Substitutions in a minibinder against a bacterial DUF4286 family protein

The starting design was an 84-residue minibinder that laid two helices against its target, a bacterial DUF4286 family protein.

Target sequence: MIRYEILLPLFYNDGRRIKEEKLTETDHELVAQFGATSTDAIIVKGHWIYQSTLYEDKLVRVRIDTEDTPSNLEFIRNYKEILKERFQQLDIWITAQQIEVI

Starting design: NNFESNFLGRLLRIFKLLAHVKDEKDREAALDFVYDLIDEGVEAWAYVDKDGEIKFRLEHDGVTRIYSLAEFVALGKERAAAKQ

This is the structural model for those sequences.
Amino acid sequence: MIRYEILLPLFYNDGRRIKEEKLTETDHELVAQFGATSTDAIIVKGHWIYQSTLYEDKLVRVRIDTEDTPSNLEFIRNYKEILKERFQQLDIWITAQQIEVI
Amino acid sequence: NNFESNFLGRLLRIFKLLAHVKDEKDREAALDFVYDLIDEGVEAWAYVDKDGEIKFRLEHDGVTRIYSLAEFVALGKERAAAKQ
């Protein structure tokens, strides 16, 4: 099995909240495609040394544990582009990790 | 992380129950307040109690507070006014 983890922002880069409908739409689409998701909120502390300022990001981590198939990977790659547009991000962090369910 | 166990599902329930606020300006203030709570590290749940009343449970630094829908909206409106 493979674990996909998607990090979604809650705020645009200018600090405005991302409308709740965008989160609802994303959850619905992922549940429809994969049956269920596991999510948590995380604070990613970026240790960016930019003018001696510590930067923090507030993110939602969406976890999808599914079969490691080419079709699932293709869906995730295409979905990444949808998420970049929806959340107005230059990139959306998605990781893939092989897992064994015992 | 103490925030695990379907955070997005919990957040979506908050959104669903806030949809019962008919005044659009009040509803938007309450929604902004939800995002402020997340940014401040306050955990929030929305539910319907045994008497059918909408409630919001807020937890921060080991302190729990429970608010009615009207009280939660009032807090959101107060926060929005302070930002002007």
């Amino acid at each position: 099995m493979i674990r996909y983890e998607i990090l979604l922002p809650l705020f645009y880069n200018d600090g405005r909240r991302i409308k709740e409908e965008k989160l609802t739409e994303t959850d619905h689409e992922l549940v429809a495609q994969f049956g269920a998701t596991s999510t948590d909120a995380i604070i990613v502390k970026g240790h960016w040394i930019y003018q001696s300022t510590l930067y923090e990001d507030k993110l939602v981590r969406v976890r999808i544990d599914t079969e490691d198939t080419p079709s699932n990977l293709e869906f995730i790659r295409n979905y990444k582009e949808i998420l970049k547009e929806r959340f107005q991000q230059l990139d959306i962090w998605i990781t893939a990790q092989q897992i064994e369910v015992i | 992380n103490n925030f695990e166990s379907n955070f997005l599902g919990r957040l979506l329930r908050i959104f669903k129950l806030l949809a019962h606020v008919k005044d659009e300006k009040d509803r938007e203030a309450a929604l902004d307040f939800v995002y402020d709570l997340i940014d401040e590290g306050v955990e929030a749940w929305a539910y319907v109690d045994k008497d059918g009343e909408i409630k919001f449970r807020l937890e921060h630094d080991g302190v729990t507070r429970i608010y009615s829908l009207a009280e939660f909206v009032a807090l959101g409106k107060e926060r929005a006014a302070a930002k002007q």

Binder N6 and F7, at the entrance to helix 1, made backbone hydrogen bonds with T39 on a target strand. Further along, binder L8, L12 and F15 lined the target helix carrying E20, L23, T24 and D27. Binder helix 2 mostly faced loops, with E28 and D32 forming salt bridges to target R17, Y35 resting on target F11, and D39 reaching target K58.

All structures were predictions, and every change in binding came from a computational model's assessment of them, with nothing measured. Each variant was built on the template, meaning the best design up to that point, and substitutions always refer to the binder.

1. G9S added a small polar side chain to helix 1, where the glycine only grazed target T39. The variant was about level with the template by the score and was not kept. Serine grazed T39 in the same way, which suggested that it had little to work with here.

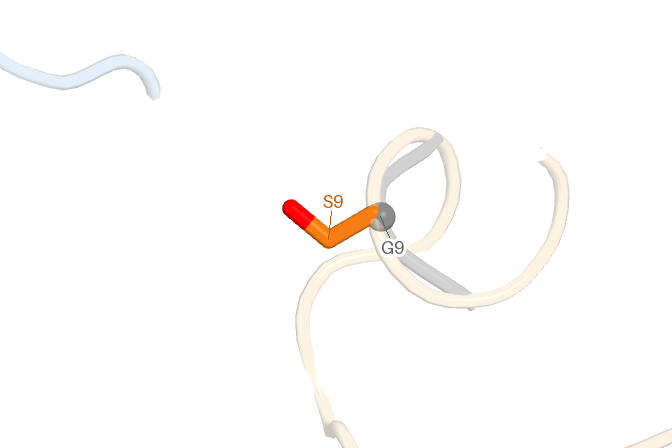
G9S, with the old residue in gray and the new in orange; target residues, blue in the close-ups, are too distant to appear here. Throughout, dashed lines are the polar contacts of just the one model drawn; the text goes by what most predictions agree on, which may be fewer bonds.

2. L12Y put a large aromatic in place of a leucine that lay against target T24 and D27. It was inferior by the score. No reliable pose emerged, so the contacts were unknown, but tyrosine may have been too bulky for a spot so close to the target helix.

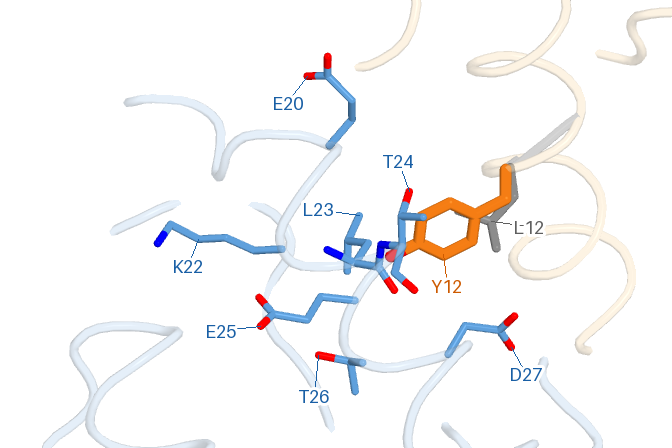
L12Y laid onto the template's pose, near target L23, T24 and D27.

3. L8I changed a leucine that touched target D27 and T39 and hydrogen-bonded to T39 through its backbone. The variant came out inferior by the score and could not be placed with confidence. Isoleucine is the same size but branches nearer the backbone, so shape or its lower helix preference was a plausible cause.

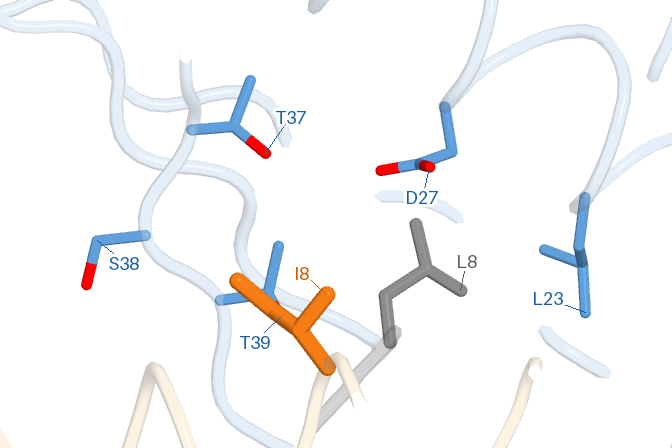
L8I overlaid on the template's pose, with target L23, D27 and T39.

4. N6S+L31V altered both the asparagine whose backbone paired with target T39 and the leucine resting on target E20. By the score, the pair was inferior. Its binding mode was uncertain. Valine might have fallen short of E20, but its effect could not be separated from that of the serine.

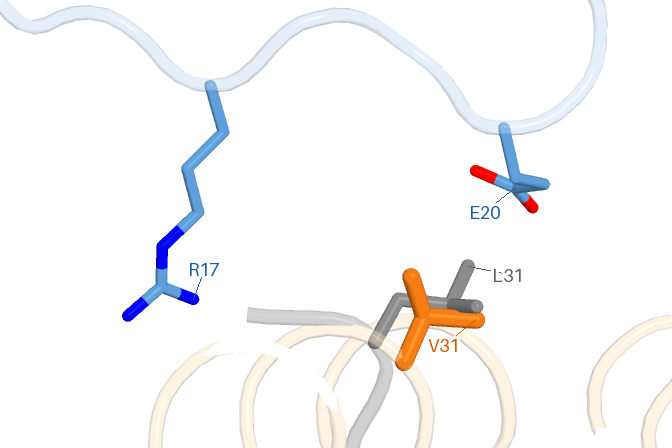
L31V beside target R17 and E20.

5. F7L+E28Q replaced a ring that contacted target D40, A41 and V60, along with a glutamate that formed salt bridges to target R17 and K19 while lying near the like-charged E20. This variant was inferior by the score, with no dependable pose. Reduced packing on the strands, lost charge pairing, or both could have been responsible.

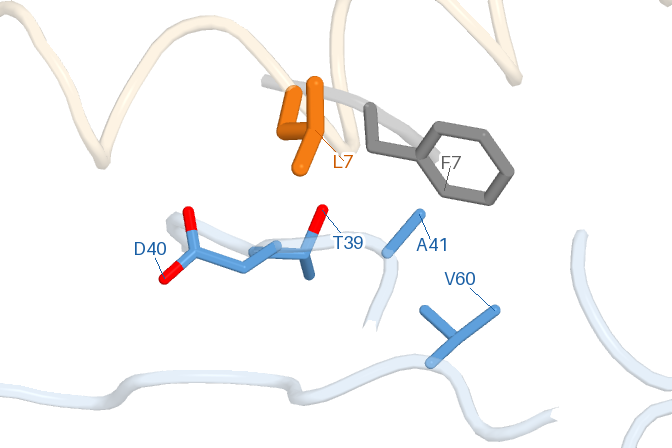
F7L with target T39, D40, A41 and V60.

6. Y35D+E40Q changed helix 2. The tyrosine had leaned on target F11, R17 and I18 and hydrogen-bonded to the I18 backbone, while the glutamate only brushed target K58. The result was inferior by the score, and the starting design remained the template. No trustworthy pose was available, though trading a ring for a short acid in a partly hydrophobic site seemed the likelier problem.

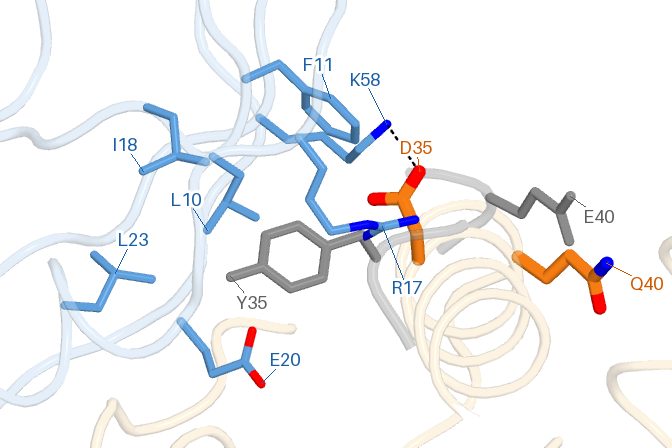
Y35D+E40Q among target F11, R17, I18 and K58.

7. L8M+F15I changed the leucine against target D27 and T39 and the phenylalanine against target E20 and L23. The combination proved inferior by the score, and its placement was unresolved. Isoleucine may have covered the target helix less well than the ring, although methionine could also have contributed.

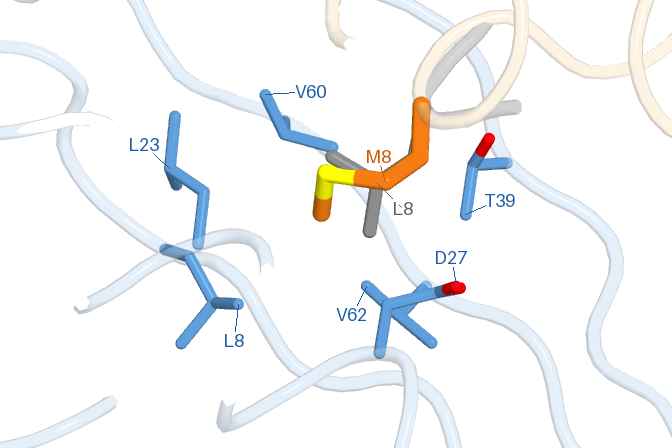
Binder L8M near target L23, D27, T39, V60 and V62.

8. Y35F+D39R removed the hydroxyl from the tyrosine bonded to the target I18 backbone and replaced an aspartate whose backbone bonded to target K58. The variant was far superior by the score and became the template. Binder F35 kept target F11 and R17, gave up I18 and gained L10 and L23, while binder R39 lay against target F11. The ring probably settled further into the hydrophobic patch without its hydroxyl, though this pair alone could not divide the credit.

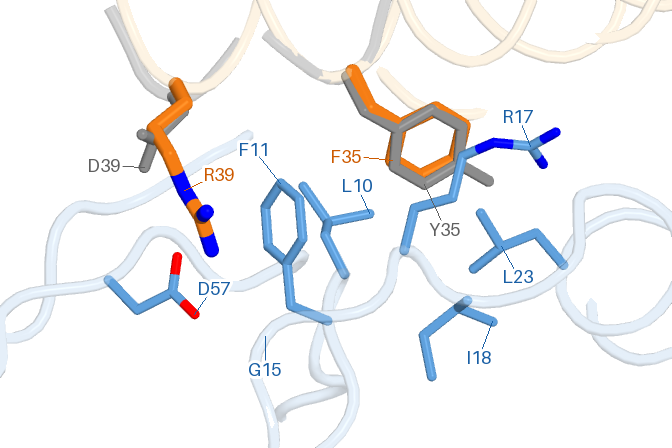
Y35F+D39R with target L10, F11, R17, I18 and L23.

9. L8M+F35A replaced the leucine now touching target L23, D27 and T39, and the ring touching target L10, F11, R17 and L23. It was far inferior by the score. Methionine added target V60, but alanine reached only F11 and R17. Elsewhere, binder I38 gained target F11, binder F7 lost a hydrogen bond to target T39, and binder F15 lost target L23. The space vacated by the ring was the likeliest cause.

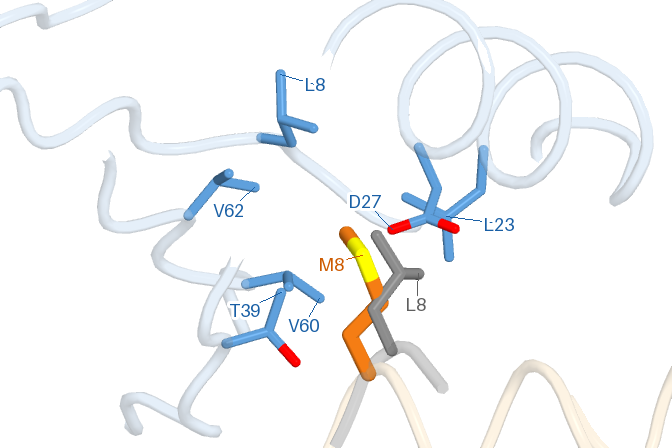
Binder L8M surrounded by target L23, D27, T39 and V60.

10. E4W+R39L exchanged a loop glutamate that skimmed target S38 and the arginine lying on target F11. By the score, this was inferior to the template. Tryptophan spread over target S38, D40, R61 and R63, and leucine retained F11, but binder F35 lost target L23. That loss may have outweighed the added surface, although neither substitution was tested alone.

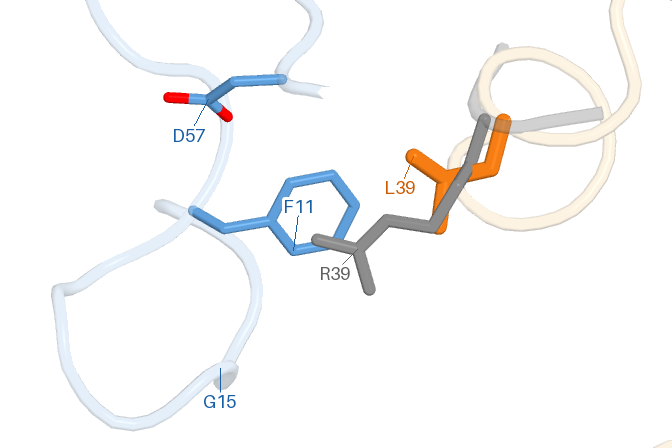
R39L near target F11, G15 and D57.

11. F35L put an aliphatic side chain in place of the ring spanning target L10, F11, R17 and L23. On its own, it made the design far inferior by the score. Leucine held F11 and R17 but missed L10 and L23. Hydrophobicity alone was apparently insufficient, and the site seemed to need the reach and flat face of phenylalanine.

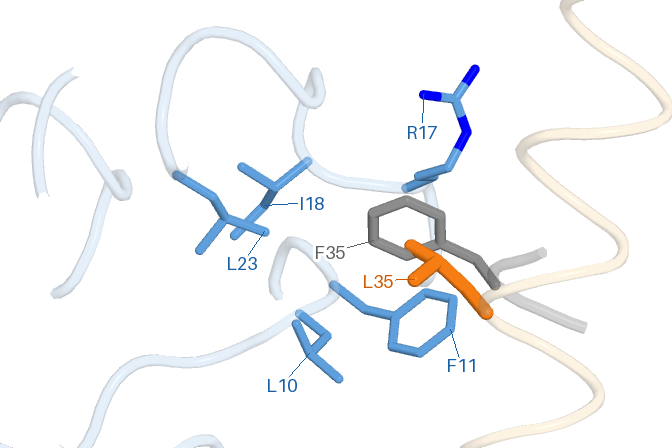
F35L with target L10, F11, R17 and L23.

12. D32Q+F35S neutralized the aspartate paired with target R17 and put serine where the ring met target L10, F11, R17 and L23. The variant was far inferior by the score and yielded no credible pose. Losing the ring could have sufficed, judging from F35L, and removing the salt bridge may have added to the cost.

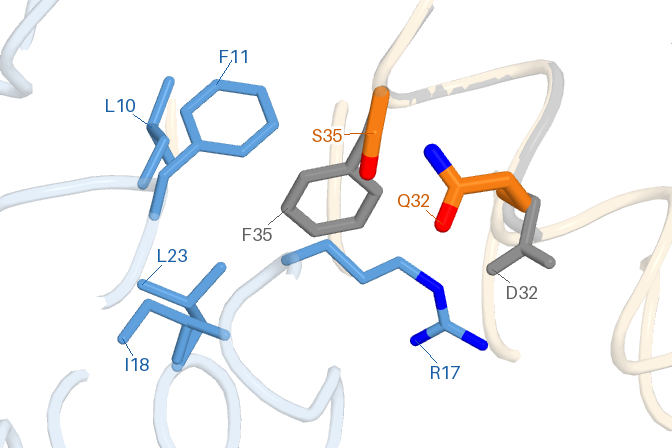
D32Q+F35S laid onto the template's pose, beside target L10, F11, R17 and L23.

13. I38W enlarged a residue that, in this template, made only glancing contact with target L10 and K58. It was inferior by the score. Tryptophan nevertheless packed against target L10, F11 and K58 and made a backbone hydrogen bond to K58, so the contacts did not explain the result.

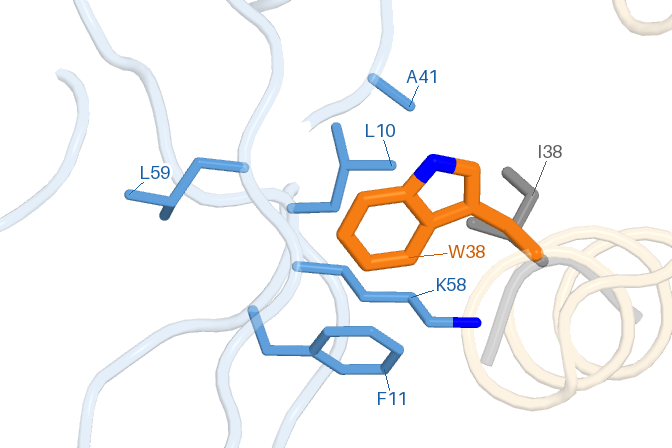
I38W next to target L10, F11 and K58.

14. L12V shortened the side chain facing target T24 and D27. This variant was superior by the score and became the template, with V12 joining F35 and R39 in the binder. Valine touched the same target residues, so no new contact accounted for the gain. Taken with L12Y, the result suggested that a compact side chain let the helices fit together more comfortably.

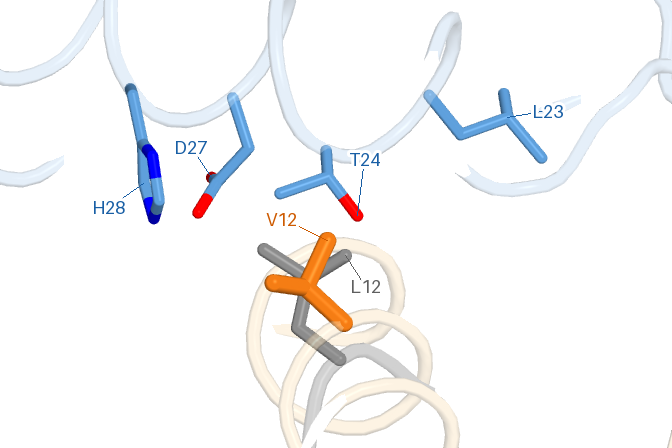
L12V facing target L23, T24, D27 and H28.

15. R39M+G41D replaced the arginine on target F11 and a loop glycine that scarcely met target K58. The pair was superior by the score, and both were carried forward. Methionine contacted F11 and K58, with a backbone hydrogen bond to the latter, and aspartate formed a salt bridge with K58. Removing a positive charge and adding a negative one plausibly suited that lysine, though neither change was isolated. At the other end, binder F7 moved its backbone pairing from target T39 to A41, gaining I42 and leaving D40, which binder N6 now touched.

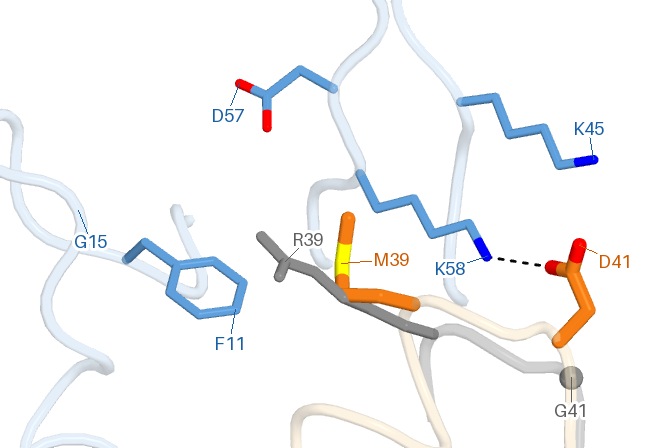
R39M+G41D with target F11, D57 and K58.

16. N6S+F35Y shortened the asparagine on target D40 and restored the hydroxyl to the ring on target L10, F11, R17 and L23. By the score, it was far inferior. Serine only skirted target D40 and A41. Tyrosine regained its hydrogen bond to the target I18 backbone but lost L23, while binder I38 picked up target L10. As in variant 8, hydrophobic seating appeared more valuable than that bond, although N6S, also present in variant 4, may have shared the blame.

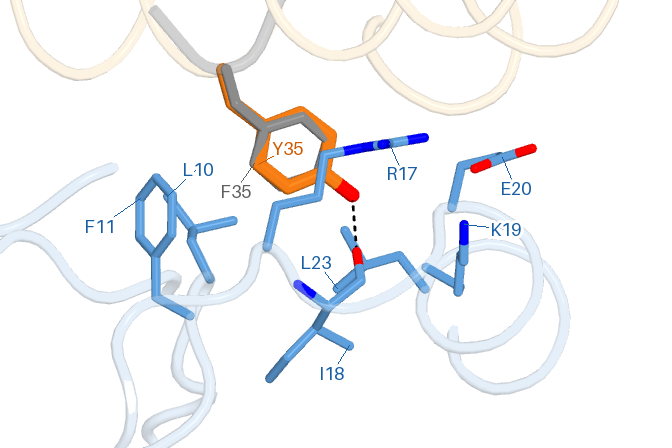
F35Y among target L10, F11, R17, I18 and L23.

17. F7Y+L8R added a hydroxyl to the ring on target I42, I43 and V60 and put a charge in place of the leucine on target L23 and D27. The variant was far inferior by the score. The pose shifted, with tyrosine bonding to the target L23 backbone and arginine making only marginal contacts, even with D27. Binder N6 lost target D40, binder V12 lost target D27, and binder M39 lost its hydrogen bond to target K58. Added polarity and bulk probably unseated helix 1.

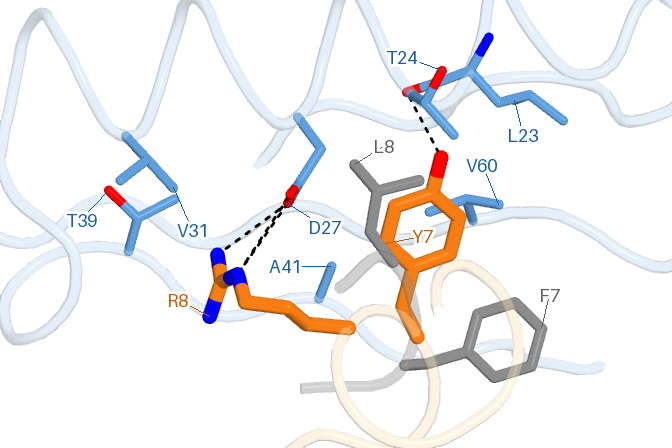
F7Y+L8R near target L23, D27, T39, A41 and V60.

18. L31S+I38Y replaced the leucine against target R17 and E20 and the isoleucine that now touched target I43 and bonded through its backbone to target K58. The outcome was far inferior by the score, and no pose could be trusted. Serine may have sacrificed packing, while tyrosine, like tryptophan before it, may have been too large for position 38.

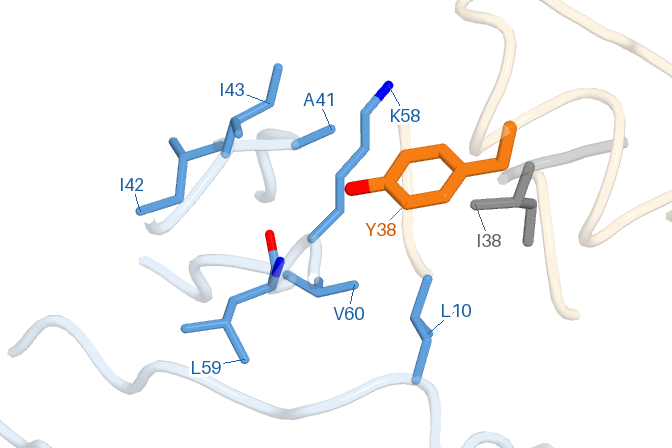
I38Y with target L10, I42, I43 and K58.

The best design overall was variant 15, which carried L12V+Y35F+D39M+G41D relative to the start. It was far superior to the starting design by the score, and its interface was predicted with confidence.

Final design: NNFESNFLGRLVRIFKLLAHVKDEKDREAALDFVFDLIMEDVEAWAYVDKDGEIKFRLEHDGVTRIYSLAEFVALGKERAAAKQ

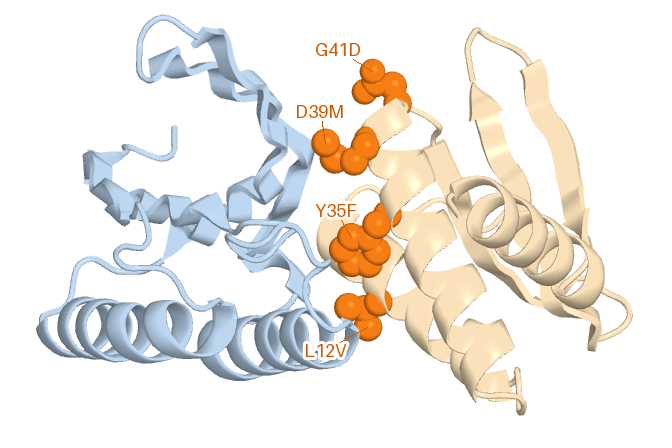
The whole final complex, with the target in pale blue, the binder in pale orange and the side chains of L12V+Y35F+D39M+G41D as orange spheres.

For this target, the predictions most clearly favored phenylalanine at binder position 35, spanning target L10, F11, R17 and L23. Leucine there sharply weakened predicted binding, and alanine, serine, aspartate and tyrosine all fared poorly when introduced alongside other substitutions.

On helix 1, the favored arrangement had binder F7 on target I42, I43 and V60, with its backbone paired to A41. Binder L8, a compact V12 and F15 covered the target helix from E20 to D27. Around the hydrophobic contacts, the best model placed acids opposite the target's basic loops: binder E28 with target R17 and K19, binder D32 with target R17, and binder D41 with target K58. Medium-sized nonpolar side chains at binder positions 31, 38 and 39 completed the packing. Many of these preferences rested on paired substitutions and were less certain than those at positions 12 and 35.

The predictions argued against large aromatics at binder positions 12 and 38, isoleucine at 8, and making 7 and 8 more polar together. They favored a close fit over extra contacts, especially when an added contact or hydrogen bond came with the ring at binder position 35 losing touch with target L23.